Shaping a minibinder against Cas2

The target is the bacterial CRISPR-associated endoribonuclease Cas2. Its binding site combines strands, helices and nearby loops, offering both nonpolar and charged side chains to a 92-residue helical minibinder.

Target sequence: MWMTVMFDLPVVEKAEQKAATAFRNTLLDMGFEMAQFSVYMRFCSSQGEVDTYSKRVEAALPEGGKVNILTFTDRQYERIQTFHGRNRQTPQKAPDQYDLF

Starting binder: SYKRAYYRLFRQAQDLMDSVLEEARREGPDFDVRRARRVFRREAARIRREYRRAARGYGREAEALGDPRYDDREGAMEFLLLLGEILLADLQ

The predicted pose of the binder on its target:
């Protein structure tokens, strides 16, 4: 199953921008990959692993931020990759260092 | 401005997906998937129209400047709405 994290973070102040960058790096360190701007996905082998990472993601969320966590089946993930895979800026793009949102 | 309008509309897309999934979980077998898909598509179309209107009013800064650091935020919106369609399609 695939865990998807979608977030909205405050980025008006410099401190908020730094916190948003740190949060994105924390997601990468947890094994998430950027699927699209503010949308990160991770393979999880079980619901228990999803629950563990959900708690860690919510604990890492910067103040004033919102996160939605969704779970996709492997079949749904394959369909997402099929629809998204051509001519898109790729999920492999590192967090935008010049645009924190 | 443009970034603020994008944030607002992206949040609306997230809330749309969240509300549909919450309704599906709450209603279980009685969930009317066909009606939910119609509502989702109508609201998605509204969000797209509002986004395009906001982008037109301020110009498309990243695209106009050719800035490679600026992801296609319209494409990010479309990607999010695609996720919603895939989730709803598998409820049938």
């Amino acid at each position: 199953m695939w865990m998807t994290v979608m977030f909205d973070l405050p980025v008006v102040e410099k401190a908020e921008q730094k916190a948003a960058t740190a949060f994105r790096n924390t997601l990468l360190d947890m094994g998430f990959e950027m699927a699209q701007f503010s949308v990160y996905m991770r393979f999880c082998s079980s619901q228990g692993e999803v629950d563990t990472y959900s708690k860690r993601v919510e604990a890492a969320l910067p103040e004033g931020g919102k996160v939605n966590i969704l779970t996709f089946t492997d079949r749904q993930y394959e369909r997402i990759q099929t629809f998204h895979g051509r001519n898109r800026q790729t999920p492999q793009k590192a967090p935008d260092q010049y645009d924190l949102f | 401005s443009y970034k603020r309008a994008y944030y607002r509309l992206f949040r609306q897309a997230q809330d749309l997906m969240d509300s549909v999934l919450e309704e599906a979980r709450r209603e279980g077998p009685d969930f009317d998937v066909r009606r939910a898909r119609r509502v989702f598509r109508r609201e998605a179309a509204r969000i797209r129209r509002e986004y395009r209107r906001a982008a037109r009013g301020y110009g498309r800064e990243a695209e106009a400047l050719g800035d490679p650091r600026y992801d296609d935020r319209e494409g990010a919106m479309e990607f999010l709405l695609l996720l919603g369609e895939i989730l709803l399609a598998d409820l049938q």

All structures and binding effects here are computed, not measured. Each trial makes replacements in the reference, the best binder so far, and is compared with it.

Problem: Would the Y7R, D72E variant be a stronger or a weaker candidate for binding Cas2?

Solution: Stronger, by prediction. In the binder's first helix, Tyr7 rests on target Val11, whereas Arg7 lies against target Phe101 and forms a salt bridge with Asp8. Binder position 72, in the third helix, only grazes the target either way. The new charge pair is a plausible cause, though neither replacement is tested alone. Both enter the reference.

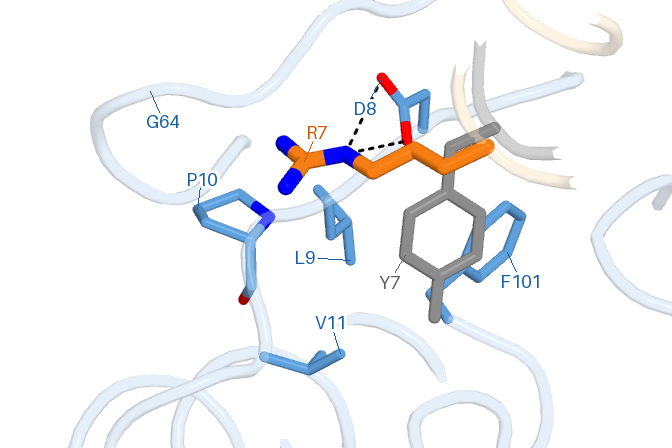
Y7R near target Asp8, Val11 and Phe101, with the old side chain gray, the new one orange and target residues blue. Throughout, dashed lines are the polar contacts of just the one model drawn; only those that persist from model to model count as bonds in the text.

Problem: With Y6H and E78R, is binding tightened or loosened?

Solution: Loosened, in the model. On the first helix, Tyr6 touches target Phe101, while the smaller His6 meets Phe37 instead. Binder position 78 goes from no lasting contact to brushing target Asn87. Lost aromatic packing may be the cost, and the reference stays.

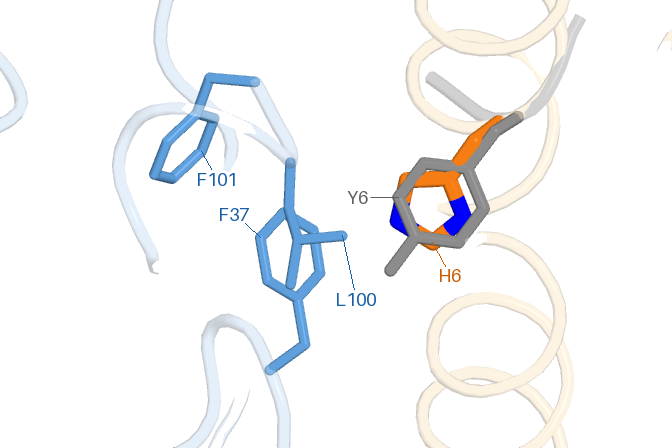
Y6H beside target Phe37, Leu100 and Phe101.

Problem: Is D90K a replacement I would regret ordering?

Solution: Probably; predicted binding gets much worse. Near the end of the third helix, Asp90 hydrogen-bonds to target Gln76 and pairs with Arg79. With lysine, the binder cannot be placed reliably, perhaps because attraction to that arginine becomes repulsion. Asp90 stays.

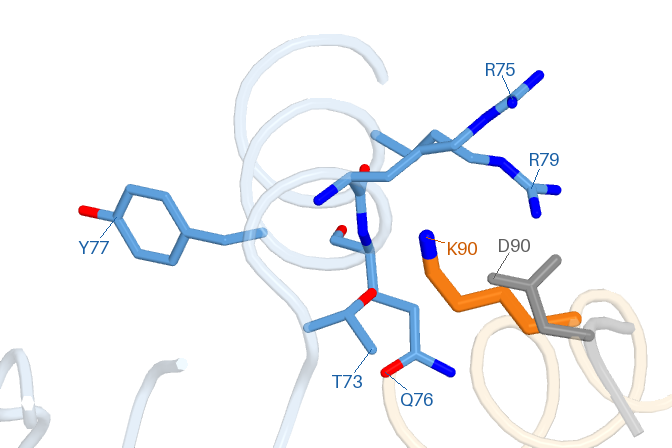
D90K, laid onto the earlier design's pose, near target Gln76 and Arg79.

Problem: After Q14L, does the binder attach better than before?

Solution: Yes, it is predicted to attach better. Gln14, in the first helix, touches target Lys66 and hydrogen-bonds to Asn68. Leu14 keeps both neighbours, with a backbone hydrogen bond to Asn68, and adds target Met6, Phe7 and Asp8. Broader packing across these strands seems to pay, and Leu14 joins the reference.

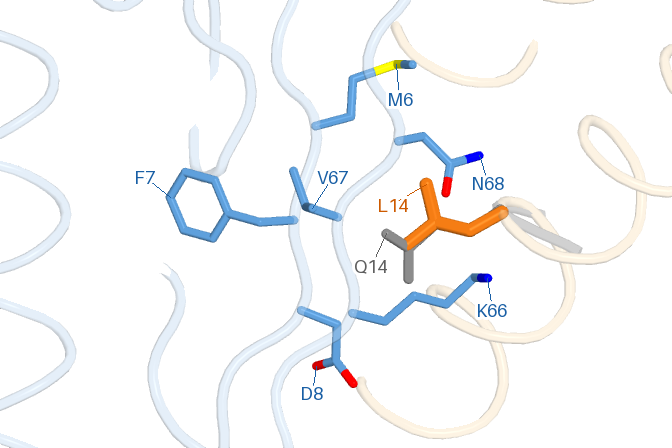
Q14L among target Met6, Phe7, Asp8, Lys66 and Asn68.

Problem: Does the D18Y, D71H variant hold onto the target as well as the reference?

Solution: No, it is expected to hold on less well. The first helix trades Asp18's salt bridge with target Lys66 for tyrosine packing on Asn68, and binder Leu14 loses its Lys66 contact and hydrogen bond. Binder position 71 stays clear of the target, so suspicion falls on D18Y. Neither is kept.

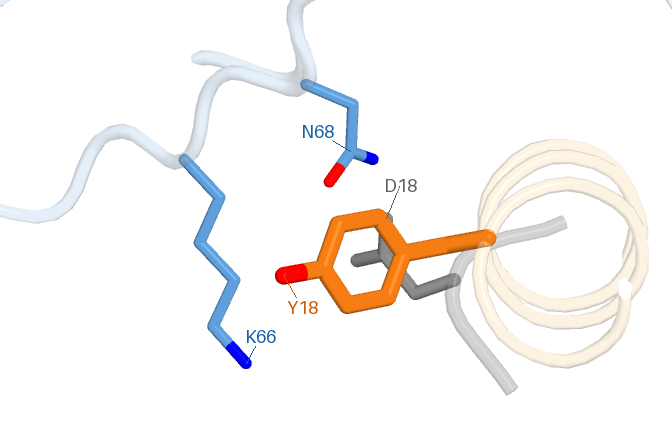
D18Y beside target Lys66 and Asn68.

Problem: What does M17Q do to binding?

Solution: It greatly impairs predicted binding. Met17, in the first helix, lies against target Met6; with glutamine, no dependable bound arrangement emerges. A polar amide probably suits this greasy spot poorly, despite its similar length. The reference keeps Met17.

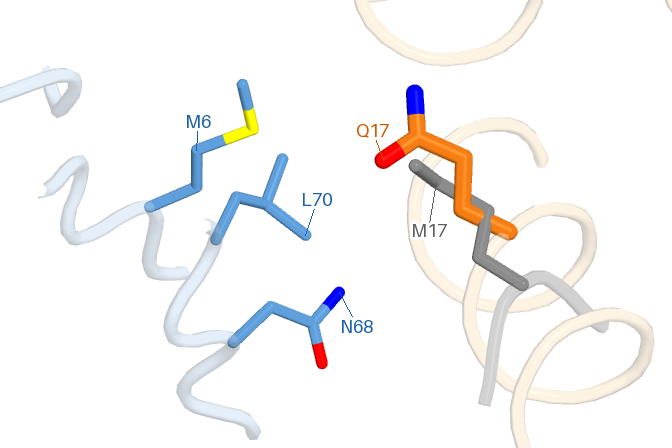
M17Q near target Met6, Asn68 and Leu70.

Problem: Would R4E make a stronger or a weaker candidate?

Solution: Neither; it seems equivalent in the model. Early in the first helix, neither Arg4 nor Glu4 makes lasting contact with the target, which probably explains why reversing the charge matters so little. The reference is unchanged.

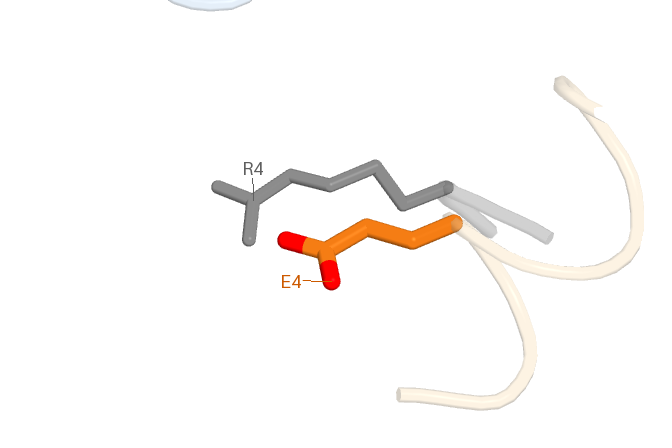
R4E, with no target residue close enough to draw.

Problem: Does F79A tighten or loosen binding?

Solution: It loosens predicted binding sharply. From the third helix, Phe79 nestles among target Ala35, Gln36, Val39, Ile80 and His84. The alanine variant finds no convincing placement, presumably because a methyl group leaves this pocket empty. Phe79 stays.

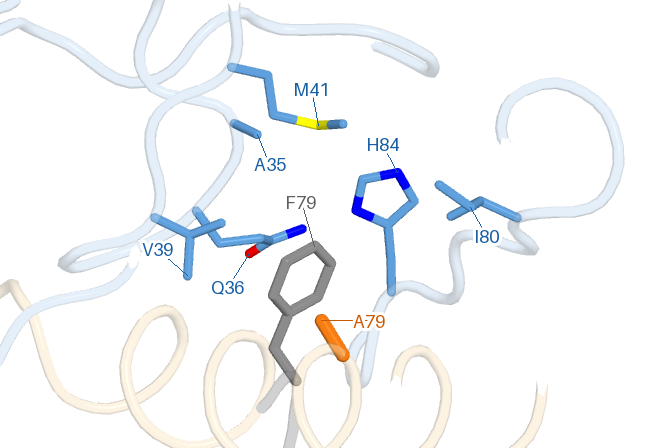
F79A among target Ala35, Gln36, Val39, Ile80 and His84.

Problem: Would I regret ordering L82S with D90E?

Solution: Probably; computed binding gets worse. On the third helix, Ser82 keeps leucine's contact with target Phe83 and adds a hydrogen bond to His84. Glu90 still touches target Gln76 but loses aspartate's hydrogen bond there and its salt bridge with Arg79. Reduced nonpolar bulk, an overlong acid or both could be responsible. Both are dropped.

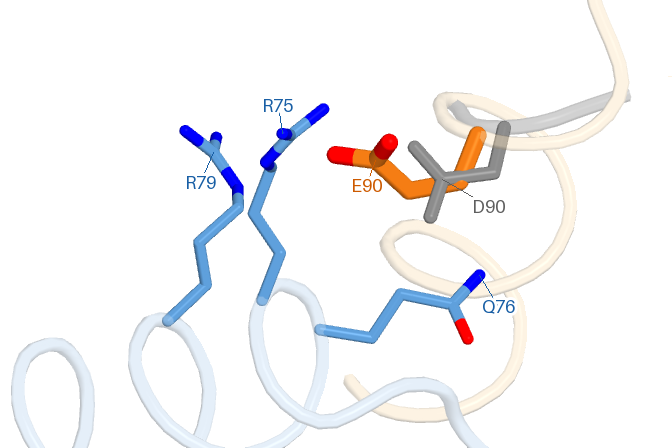
D90E near target Arg75, Gln76 and Arg79.

Problem: After R7I and M17W, does the binder attach better?

Solution: No, it is predicted to attach far less well. In the reference, Arg7 pairs with target Asp8 and Met17 touches target Met6; the variant's placement is too uncertain to describe contacts. Isoleucine cannot form a salt bridge and tryptophan may crowd the first helix's contact face, but their effects cannot be separated. Neither carries forward.

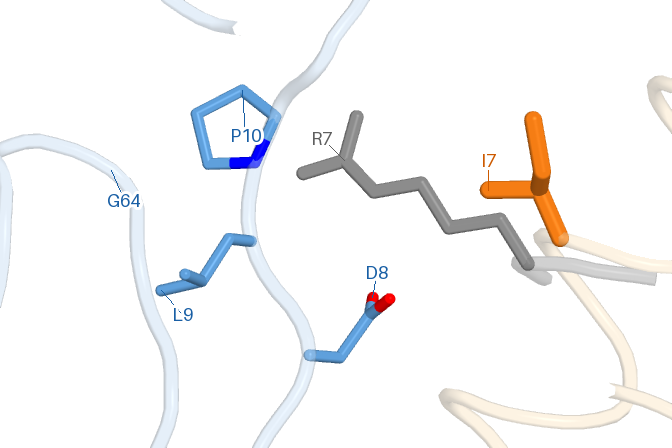
R7I near target Asp8, Leu9 and Pro10.

Problem: Does the L14Y, R69Y variant hold on as well as the reference?

Solution: Yes, and far better, by prediction. Tyr14 retains leucine's packing on target Met6, Phe7, Asp8 and Lys66, while hydrogen-bonding to the Met6 backbone and to the backbone and side chain of Asn68. In a binder loop, Arg69 has no regular partner, whereas Tyr69 lies against target Pro95, Asp99 and Leu100. Tyrosine offers both a broad ring and a hydroxyl, so the gain could come from anchoring to the strands, from the new loop patch, or from both. Both enter the reference.

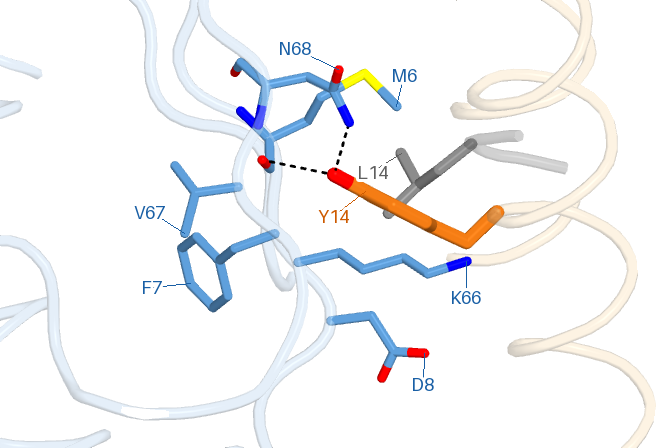
L14Y among target Met6, Phe7, Asp8, Lys66 and Asn68.

Problem: What do A76S and L82T do to binding?

Solution: They severely impair modelled binding. In the third helix, Ser76 touches target Phe37 as alanine does, while Thr82 keeps target Phe83 but loses leucine's contact with Ile80. Each puts a hydroxyl against a nonpolar surface, a possible penalty, though the contacts hardly explain so large a drop. The reference stands.

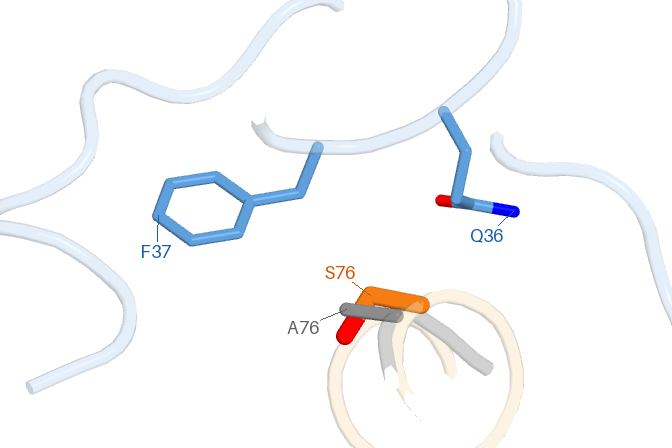
A76S beside target Gln36 and Phe37.

Problem: On the present reference, would M17Q give a stronger or a weaker candidate?

Solution: Much weaker, the prediction says. This time Gln17 still touches target Met6, but binder Arg7 loses its salt bridge with target Asp8, and binder Phe10 leaves target Phe37. Touching Met6 is apparently not enough without methionine's nonpolar character. Met17 remains.

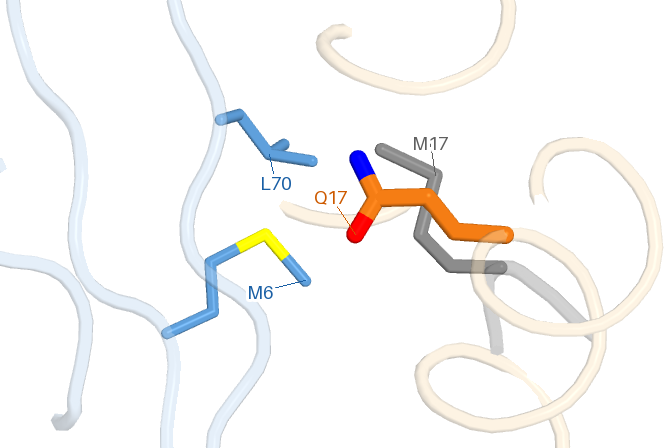
M17Q beside target Met6 and Leu70.

Problem: With G75A and F79M, is binding tightened or loosened?

Solution: Seemingly neither, as computed. Met79 keeps phenylalanine's contacts with target Gln36, Val39 and Ile80, exchanging Ala35 and His84 for Phe83. Nearby on the third helix, Ala75, like glycine, only skims the target. A large nonpolar side chain may suffice for the pocket, and new packing elsewhere may offset the loss of binder Asp90's salt bridge in this variant. Neither replacement is adopted.

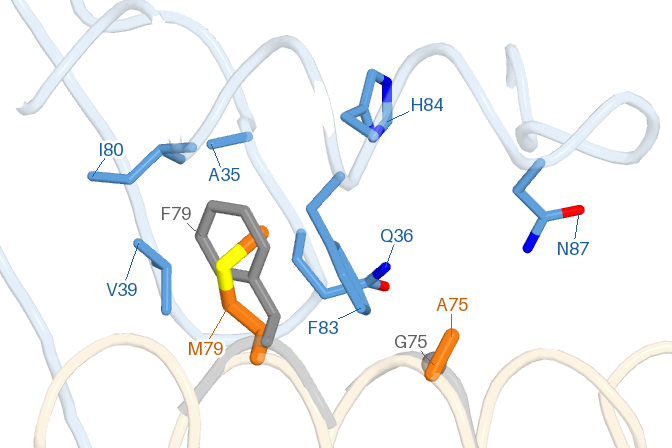
F79M and G75A near target Gln36, Val39, Ile80 and Phe83.

Problem: Is Y69I with G75T an order I would regret?

Solution: Probably; binding is expected to worsen. In the binder loop, Ile69 keeps target Asp99 and Leu100 but misses Pro95, which tyrosine reaches. Thr75 settles against target Gln36, which glycine only brushes. Reduced loop coverage may outweigh that gain, although threonine could also contribute to the decline. The reference stays.

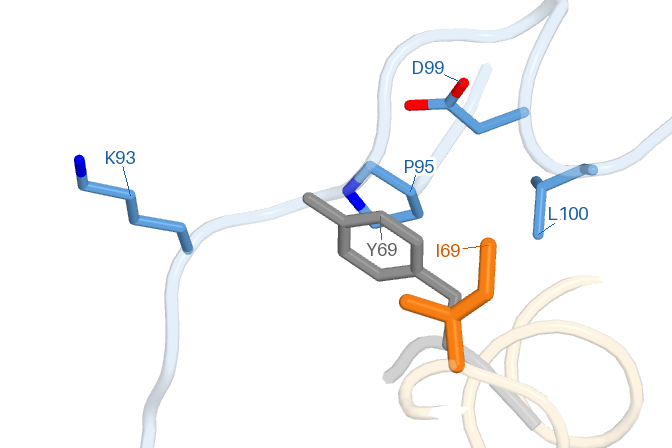
Y69I near target Pro95, Asp99 and Leu100.

Problem: After Y69A and I86Q, does the binder attach better?

Solution: No, its modelled attachment is far poorer. Ala69 loses target Pro95 and scarcely reaches Asp99 and Leu100. On the third helix, Ile86 lies against target Gln76, Arg79 and Ile80; Gln86 keeps Ile80 and hydrogen-bonds to Arg79. That bond apparently cannot repay the packing lost across the pair, and both are discarded.

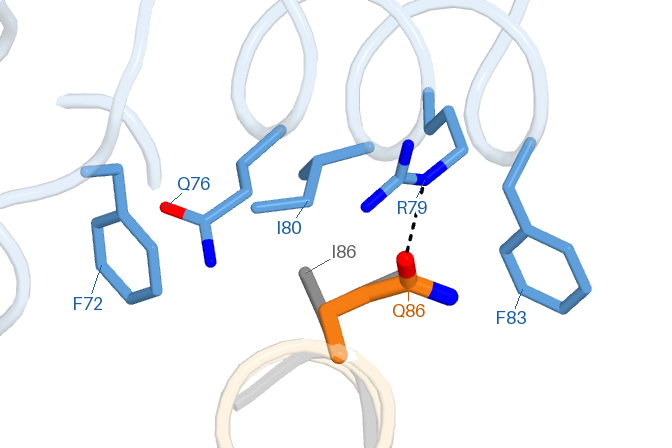
I86Q among target Gln76, Arg79 and Ile80.

Problem: Does the Y14Q variant hold onto the target as well as before?

Solution: No, it is predicted to hold on much less well. Gln14 hydrogen-bonds to target Asn68 but lacks tyrosine's packing and its bonds to the target backbone. Because binder Tyr69 is still present, this trial shows that position 14 matters by itself. Tyr14 stays.

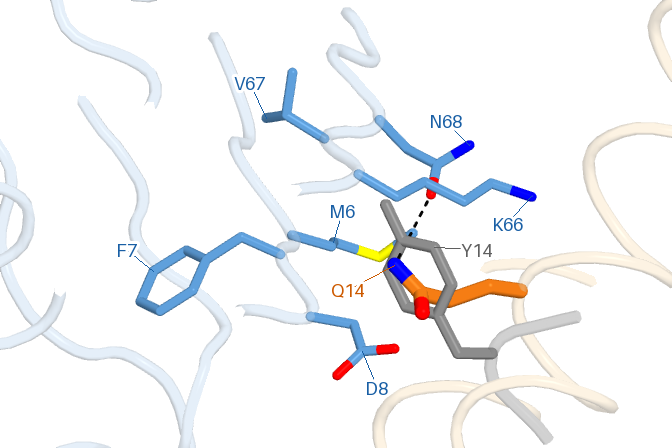
Y14Q among target Met6, Phe7, Asp8, Lys66 and Asn68.

The best design overall carries Y7R, Q14Y, R69Y and D72E relative to the start. It is predicted to bind far better, with a confidently modelled interface.

Final binder: SYKRAYRRLFRQAYDLMDSVLEEARREGPDFDVRRARRVFRREAARIRREYRRAARGYGREAEALGDPYYDEREGAMEFLLLLGEILLADLQ

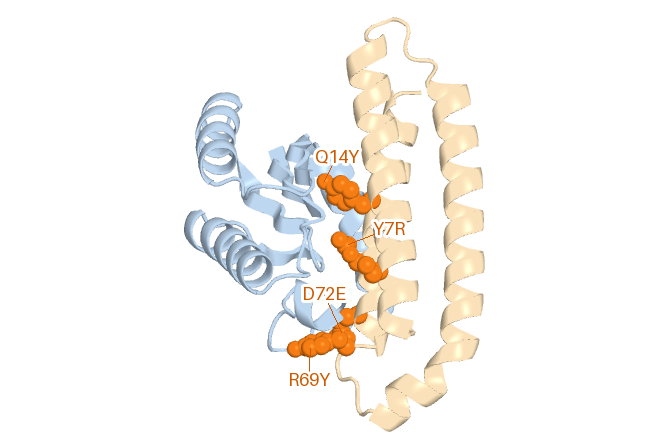
The whole final complex, with the target pale blue, the binder pale orange and side chains that differ from the start as orange spheres.

On the binder's first helix, the predictions favor tyrosine at 14 to pack and hydrogen-bond against the target's strands, and methionine at 17 against target Met6. Complementary charges flank them: binder Arg7 and Arg11 face target Asp8, while binder Asp15 and Asp18 face target Lys66. In the binder loop, they appear to favor a broad ring at 69, covering target Pro95, Asp99 and Leu100.

On the third helix, they favor a large nonpolar residue at 79 and aspartate at 90, beside target Gln76 and Arg79. Paired replacements also suggest keeping binder Ala76, Leu82 and Ile86 nonpolar. They argue against emptying the pocket around position 79, putting a positive charge at 90, or trading nonpolar packing for polar side chains, even when a new hydrogen bond appears.